User: Which surface does this nanobody cover on the PqqD family peptide modification chaperone from Microbacterium esteraromaticum?

Target: MRIADSVAWTDNGGRVVVLDLAEPASAPIALEASAASIWHEIAGRDDIRIDALLTSLASAFETTESEIRQDVETVVARLVESRLLVP

Starting nanobody: EVQLVESGGGLVQAGGSLRLSCAASGSTDNAFIMRWYRQAPGKQRELVASISLSGVTRYVDSVKGRFTISRDNAENTLYLQMNSLKPEDTAVYYCWDLYMGVNSYKYWGQGTQVTVSS

Structure prediction before any mutation:
Amino acid sequence: MRIADSVAWTDNGGRVVVLDLAEPASAPIALEASAASIWHEIAGRDDIRIDALLTSLASAFETTESEIRQDVETVVARLVESRLLVP
Amino acid sequence: EVQLVESGGGLVQAGGSLRLSCAASGSTDNAFIMRWYRQAPGKQRELVASISLSGVTRYVDSVKGRFTISRDNAENTLYLQMNSLKPEDTAVYYCWDLYMGVNSYKYWGQGTQVTVSS
């Protein structure tokens, strides 16, 4: 998965502000908390699989993949549904 | 800056119960992962229980079935219900929170003493 080519983003006040430039009617979206962390982990890679994302996040937060899988998958699914991520 | 304050520790007879609380102040967000650790005299600090934002729990084997971790996201508060307490549970109990965002932060509480007499 990777960030869609048409998406611009920047950090602002502890959030990630995201805009889909291919959608002329779209408003900016603020990603907070886990969504911001997950976004940054994906943005630091050219293309990342969900298992590699979970391994990286679990290592960074000194936790296990099983403890965080449900929360991470929920966020990723919402970002894909919003067309901000490409599977 | 987040501050964590534990409460509910004390002296209890073996077989008794205690409920620990940990209140977080200084953040508008919920912690992603919250944990209880404990440190007995002369031992290293050890994980007791962990809970994710969605409620996925994990326990060390020695407390399974006796301890229950829970969280109240509206009040940003962590709990540990401790039942069937044993002298081996005697320790200082610490809460630990992980906050995610553009940056991530980990916070420790000051600890609360739990003493279980035989």
């Amino acid at each position: 998965m990777r960030i869609a080519d048409s998406v611009a983003w920047t950090d602002n006040g502890g959030r990630v502000v995201v805009l889909d430039l291919a959608e002329p009617a779209s408003a900016p979206i603020a990603l907070e908390a886990s969504a911001a962390s997950i976004w940054h982990e994906i943005a630091g890679r050219d293309d990342i699989r969900i298992d590699a994302l979970l391994t990286s996040l679990a290592s960074a937060f000194e936790t296990t993949e099983s403890e965080i899988r449900q929360d991470v998958e929920t966020v990723v699914a919402r970002l894909v549904e919003s067309r901000l991520l490409v599977p | 800056e987040v501050q964590l304050v534990e409460s509910g520790g004390g002296l209890v007879q073996a077989g008794g119960s205690l409920r620990l609380s940990c209140a977080a102040s200084g953040s508008t967000d919920n912690a992603f992962i919250m944990r209880w650790y404990r440190q007995a005299p002369g031992k290293q600090r050890e994980l007791v229980a962990s809970i994710s934002l969605s409620g996925v729990t994990r326990y060390v084997d020695s407390v399974k079935g006796r301890f229950t971790i829970s969280r109240d996201n509206a009040e940003n508060t962590l709990y540990l219900q401790m039942n069937s307490l044993k002298p081996e549970d005697t320790a200082v109990y610490y809460c630990w929170d992980l906050y995610m965002g553009v940056n991530s932060y980990k916070y420790w509480g000051q600890g609360t003493q739990v003493t279980v007499s035989s």

Reply: It covers an acidic, largely helical patch including target Ser34, Phe61, Glu67 and Asp71. Numbering runs sequentially along each chain, without an antibody scheme. All structures and outcomes here are computed, with no experiment behind them.

User: How do the binder swaps p.Ser52Lys and p.Val102Tyr fare together?

Reply: In CDR2, Ser52 touches target Glu67 and hydrogen-bonds to Asp71; in CDR3, Val102 meets target Asp11, Gly14 and Arg15. The pair is predicted to weaken binding greatly. No reliable pose emerges, and either larger side chain could be responsible.

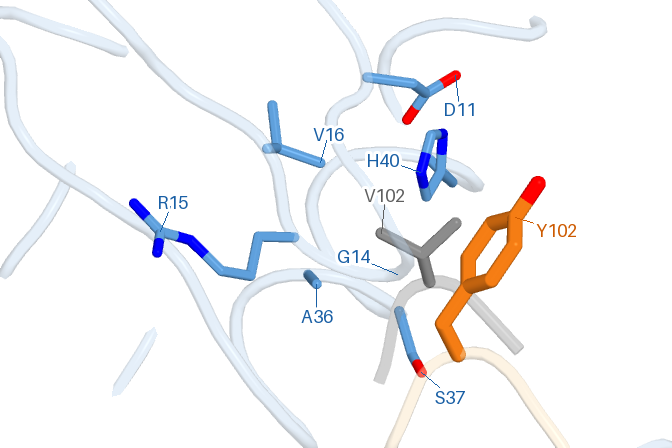
The p.Val102Tyr swap, old side chain gray and new orange, with target residues including Asp11, Arg15 and His40 in blue. Each close-up shows one of several predicted models, with close polar atoms joined by dashes; the text counts only contacts that most of the models share.

User: What about p.Ser52Trp alone?

Reply: Replacing that serine beside target Glu67 and Asp71 gives a large predicted loss. The binder's placement becomes uncertain; tryptophan probably cannot fit where the small hydroxyl does.

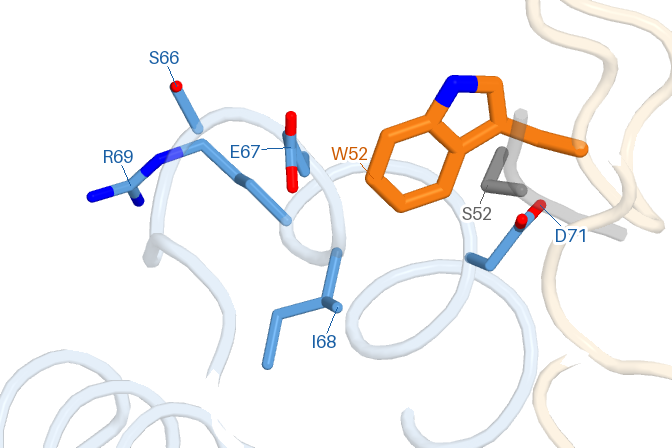
The p.Ser52Trp swap near target Glu67 and Asp71.

User: And p.Met100Phe in CDR3?

Reply: Met100 rests against target Ser34, Ser37 and Phe61. Predicted binding weakens sharply, with no dependable pose. A rigid ring may be too broad for this space.

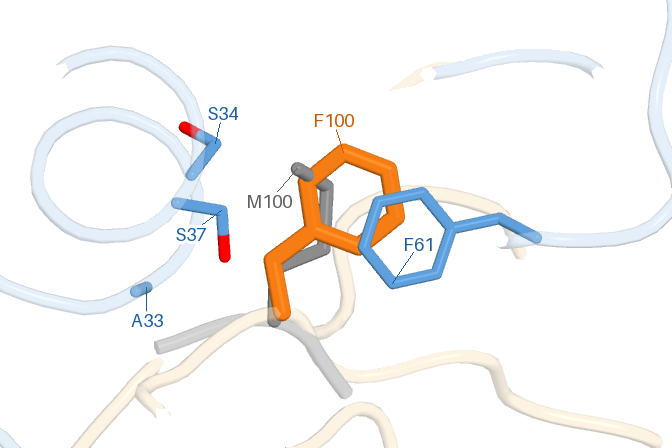
The p.Met100Phe swap beside target Ser34, Ser37 and Phe61.

User: What happens with p.Phe32Arg and p.Ser54Asn?

Reply: CDR1's Phe32 contacts target Ser34, Ile68 and Asp71, while CDR2's Ser54 hydrogen-bonds to that aspartate through both backbone and side chain. The predicted loss is large. New contacts are unresolved, but losing either the aromatic packing or the hydroxyl could explain it.

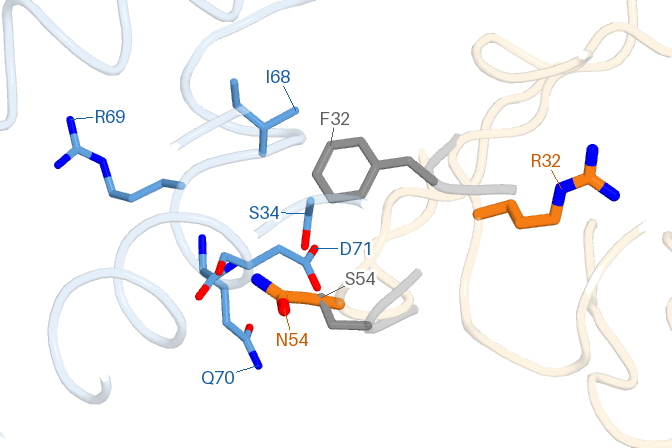
Swaps p.Phe32Arg and p.Ser54Asn, laid onto the earlier pose, near target Ser34, Ile68 and Asp71.

User: How about p.Arg35Tyr with p.Ser52Thr?

Reply: Arg35 in CDR1 hydrogen-bonds to the backbone of target Glu62, and binder Ser52 to target Asp71. This design is predicted to bind much more weakly and cannot be placed reliably. Lost positive charge or threonine's extra methyl might be responsible.

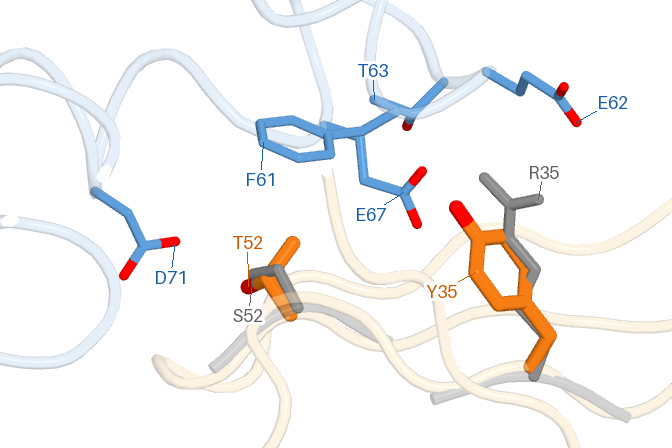
Swaps p.Arg35Tyr and p.Ser52Thr, overlaid on the earlier pose, with target Glu62, Glu67 and Asp71.

User: And p.Phe32His with p.Leu53Phe?

Reply: Phe32 lies against target Ser34, Ile68 and Asp71, whereas CDR2's Leu53 only grazes that aspartate. A large predicted loss follows, leaving the pose uncertain. Histidine may be too polar to replace phenylalanine, though its effect is not isolated.

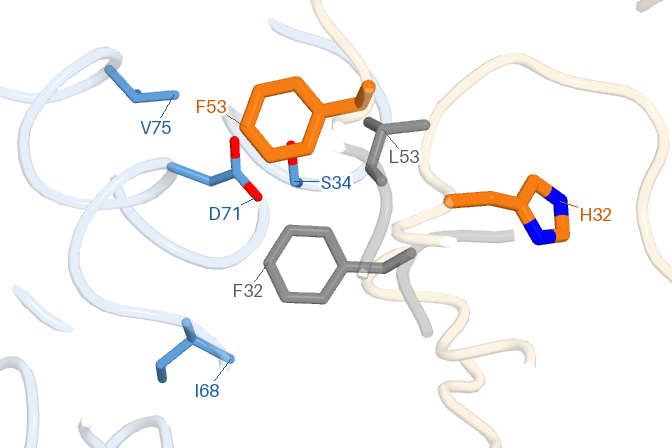
Swaps p.Phe32His and p.Leu53Phe near target Ile68, Asp71 and Val75.

User: What does p.Ser54Thr do?

Reply: Ser54 hydrogen-bonds to target Asp71, and the swap is predicted to weaken binding. No trustworthy pose results. Threonine keeps the hydroxyl, so its branching may disturb the bonding geometry.

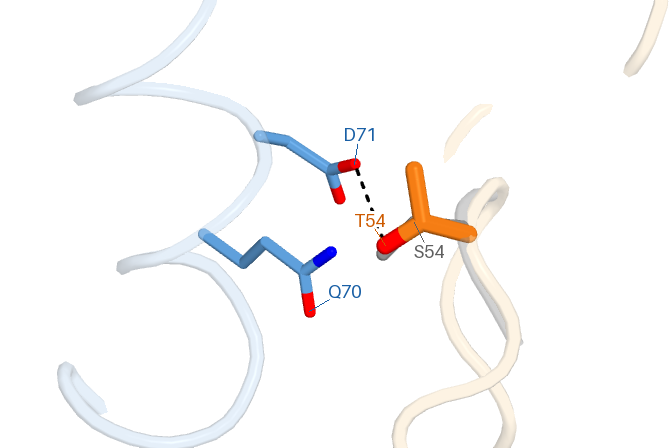
The p.Ser54Thr swap beside target Gln70 and Asp71.

User: What about p.Tyr99Leu and p.Ser104Pro in CDR3?

Reply: Tyr99 has no consistent target contact, and Ser104 touches target Phe61. Together the swaps bring a steep predicted loss, without a settled pose. Either could reshape the loop, proline by restricting the backbone or leucine by altering internal packing.

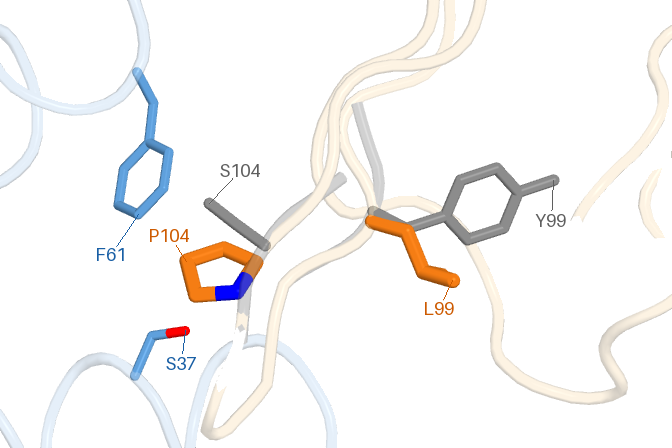
Swaps p.Tyr99Leu and p.Ser104Pro with target Ser37 and Phe61.

User: And p.Asp29Lys with p.Ser54Tyr?

Reply: CDR1's Asp29 sits near the like-charged target Glu32; binder Ser54 bonds to target Asp71. Predicted binding is far weaker, and the contacts are unclear. Any relief of charge repulsion may be outweighed by putting a bulky ring in the serine's place.

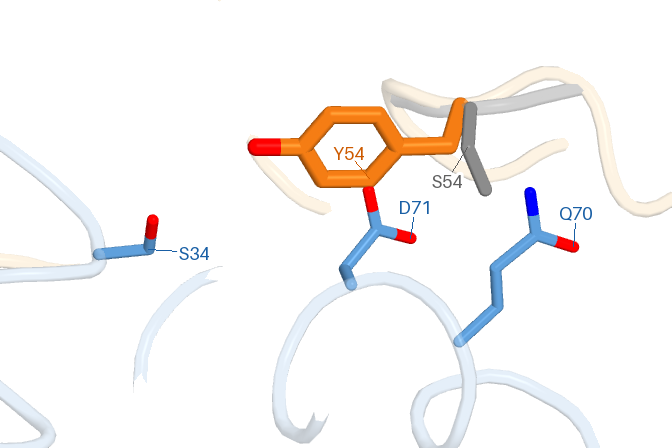
The p.Ser54Tyr swap, laid onto the earlier pose, near target Gln70 and Asp71.

User: How do p.Ile51Leu and p.Gly101Ala fare?

Reply: Ile51 in CDR2 brushes target Glu67, while the backbone of CDR3's Gly101 hydrogen-bonds to target Ala33 and Ser37. The design shows a large predicted loss and no reliable placement. Alanine's methyl might obstruct that close approach, but leucine could also contribute.

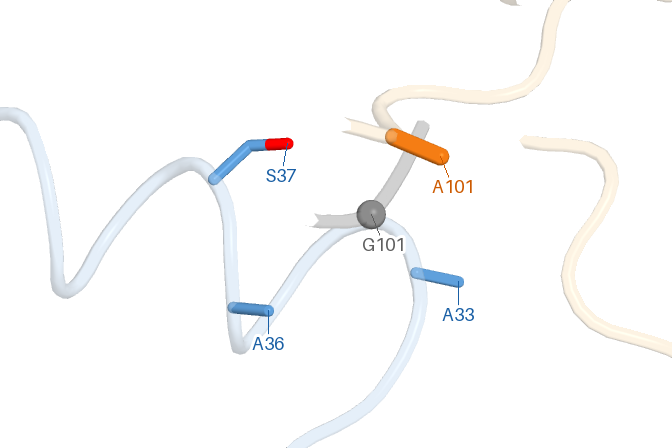
The p.Gly101Ala swap beside target Ala33, Ala36 and Ser37.

User: What about p.Ser50Tyr in CDR2?

Reply: Ser50 hydrogen-bonds to target Glu67. Tyrosine is predicted to weaken binding greatly, so the starting design remains the incumbent. The pose is uncertain, but the ring probably carries the hydroxyl too far out.

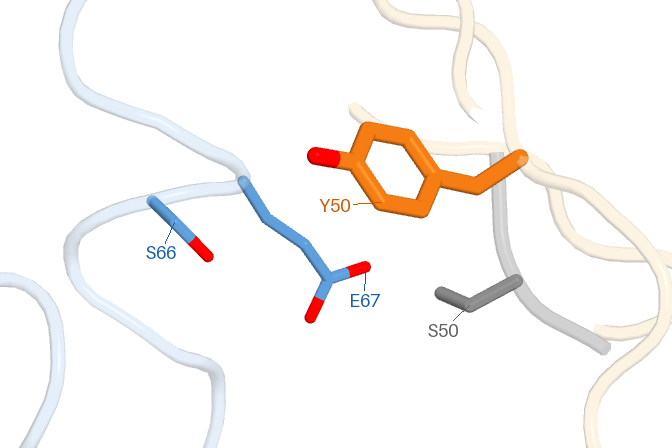
The p.Ser50Tyr swap near target Ser66 and Glu67.

User: And p.Arg58Glu, also in CDR2?

Reply: Arg58 forms a salt bridge with target Glu67. Reversing the charge gives a predicted gain, and this design becomes the incumbent. Glu58 touches and hydrogen-bonds to target Ser66. Elsewhere, binder Ile33 trades target Thr63 for Ile68, binder Val56 reaches target Gln70, and binder Lys106 rests against target Glu62. This resettling may repay the lost salt bridge.

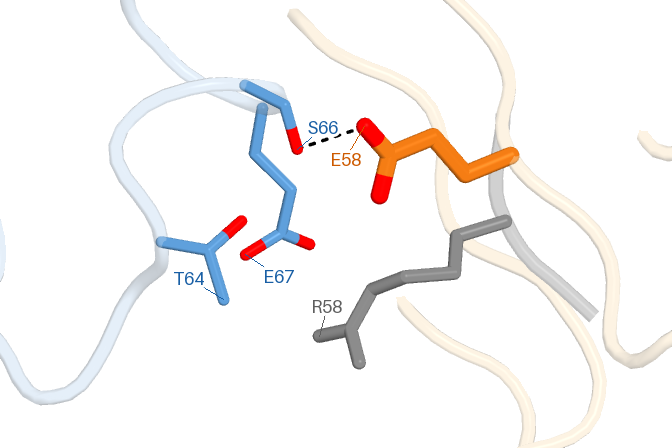
The p.Arg58Glu swap with target Thr64, Ser66 and Glu67.

User: What does p.Asp29Phe do on that background?

Reply: Asp29 now just grazes target Ala33. Against the incumbent, the swap is a predicted loss. Phenylalanine does settle against that alanine, so the contacts do not explain the result.

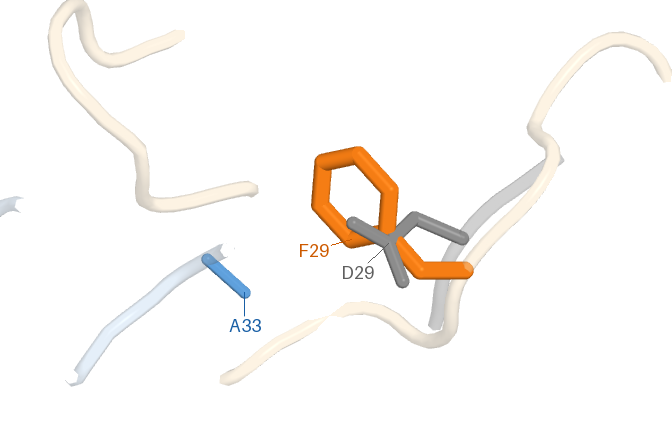
The p.Asp29Phe swap beside target Ala33.

User: How about p.Val56Ile with p.Leu98Ile?

Reply: CDR2's Val56 contacts target Gln70, and CDR3's Leu98 contacts target Phe61. Predicted binding weakens sharply, with no credible pose. Both positions stay hydrophobic, which suggests that shape matters at one or both.

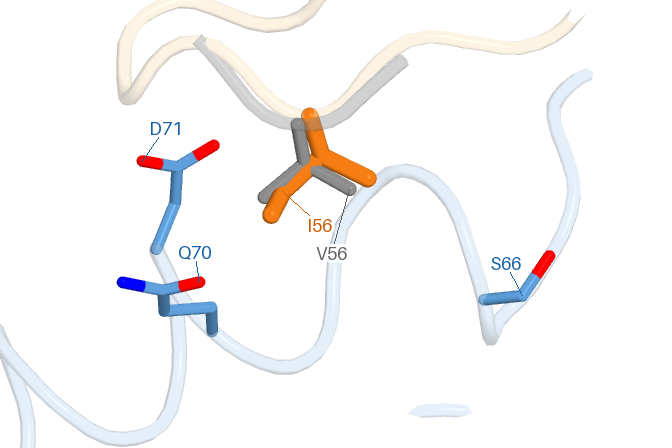
The p.Val56Ile swap near target Ser66, Gln70 and Asp71.

User: And p.Ile33Leu with p.Met100Leu?

Reply: Ile33 in CDR1 lies against target Glu67 and Ile68; binder Met100 meets target Ser34, Ser37 and Phe61. The pair is predicted to strengthen binding, and both swaps join the incumbent. Leu33 touches target Thr63 and Glu67, while Leu100 keeps methionine's partners and adds target Ala33. Binder Val102 gains a backbone hydrogen bond with target Gly14, although binder Ser104 leaves target Phe61 and binder Glu58 nears the like-charged target Glu67. The leucines may let the loops seat better, but neither earns the credit alone.

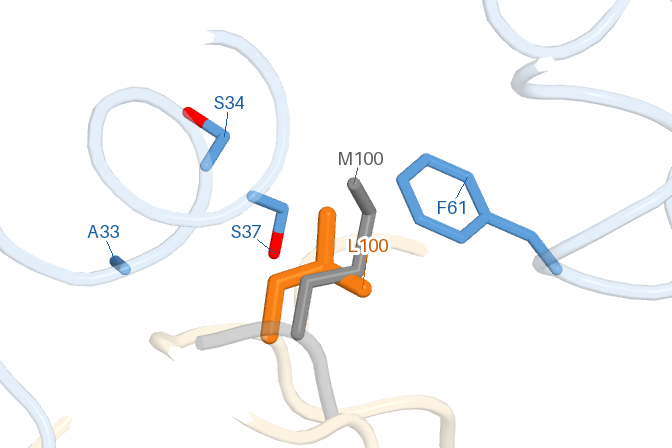
The p.Met100Leu swap with target Ala33, Ser34, Ser37 and Phe61.

User: What happens with p.Asn30Pro and p.Leu53Val?

Reply: CDR1's Asn30 makes no lasting target contact, and Leu53 skims target Asp71. The outcome is a predicted gain, so both are carried forward. Contacts at these positions are unchanged, and binder Asp29 again sits near the acidic target Glu32, so contacts offer no explanation. Proline might stiffen the loop helpfully.

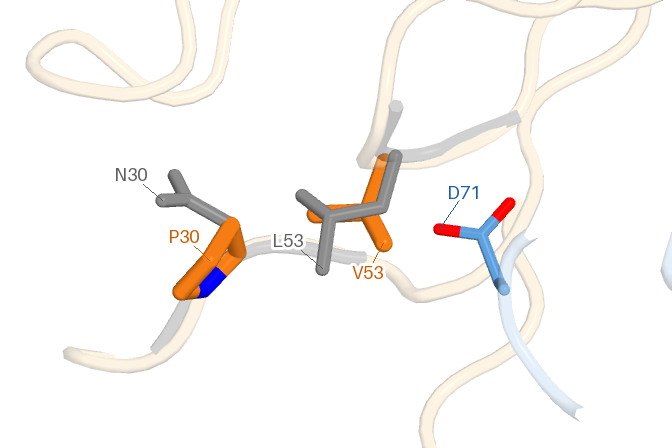
Swaps p.Asn30Pro and p.Leu53Val with target Asp71.

User: And p.Arg35Gly?

Reply: In the incumbent, Arg35 forms a salt bridge with target Glu67. Removing the side chain brings a large predicted loss and an unresolved pose. Glycine probably costs both the charge pairing and local rigidity.

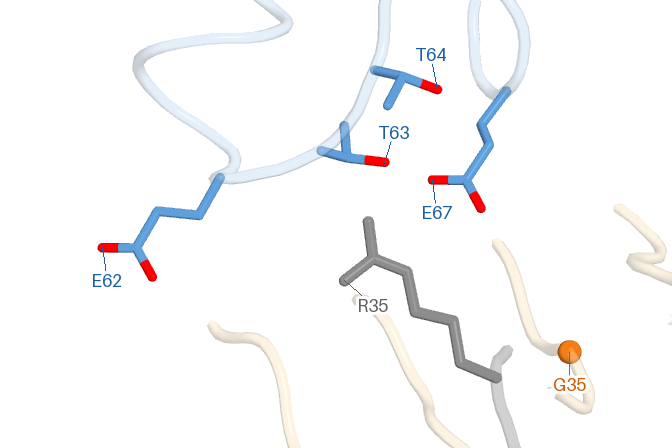
The p.Arg35Gly swap near target Glu62, Thr63 and Glu67.

User: Which design is best overall?

Reply: The one carrying p.Asn30Pro, p.Ile33Leu, p.Leu53Val, p.Arg58Glu and p.Met100Leu. It is predicted to bind far more strongly than the start, with a confidently modelled interface.

Its sequence: EVQLVESGGGLVQAGGSLRLSCAASGSTDPAFLMRWYRQAPGKQRELVASISVSGVTEYVDSVKGRFTISRDNAENTLYLQMNSLKPEDTAVYYCWDLYLGVNSYKYWGQGTQVTVSS

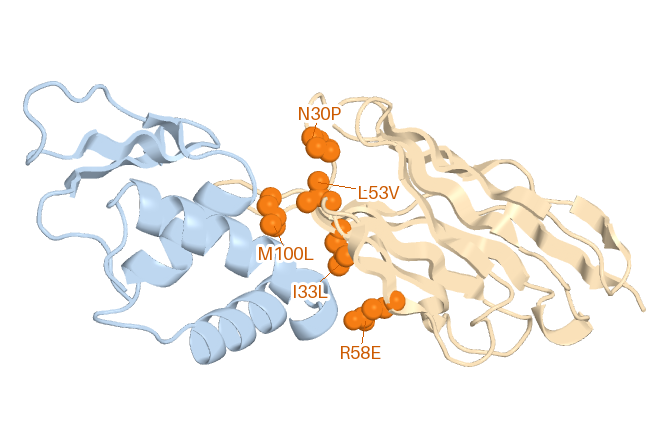
The whole final complex, target pale blue and binder pale orange, with side chains that differ from the start as orange spheres.

User: So what does this target want from a binder?

Reply: The predictions favor small hydroxyl groups facing its acidic helix: binder Ser50 for target Glu67, and binder Ser52 and Ser54 for target Asp71. Binder Arg35 supplies the positive partner for target Glu67, while binder position 58 does better as a glutamate bonded to target Ser66 than as another arginine.

Around this polar center, they favor closely fitting hydrophobic groups: binder Phe32 against target Ile68, binder Leu33 against target Thr63, binder Val56 against target Gln70, and binder Leu98 and Leu100 against target Phe61. Binder Gly101 and Val102 add backbone hydrogen bonds. Several of these positions change only in pairs, so their individual needs are less certain.

The clearest things to avoid, according to the predictions, are enlarging the CDR2 serines, stripping away binder Arg35, and placing phenylalanine at binder position 100 or 29.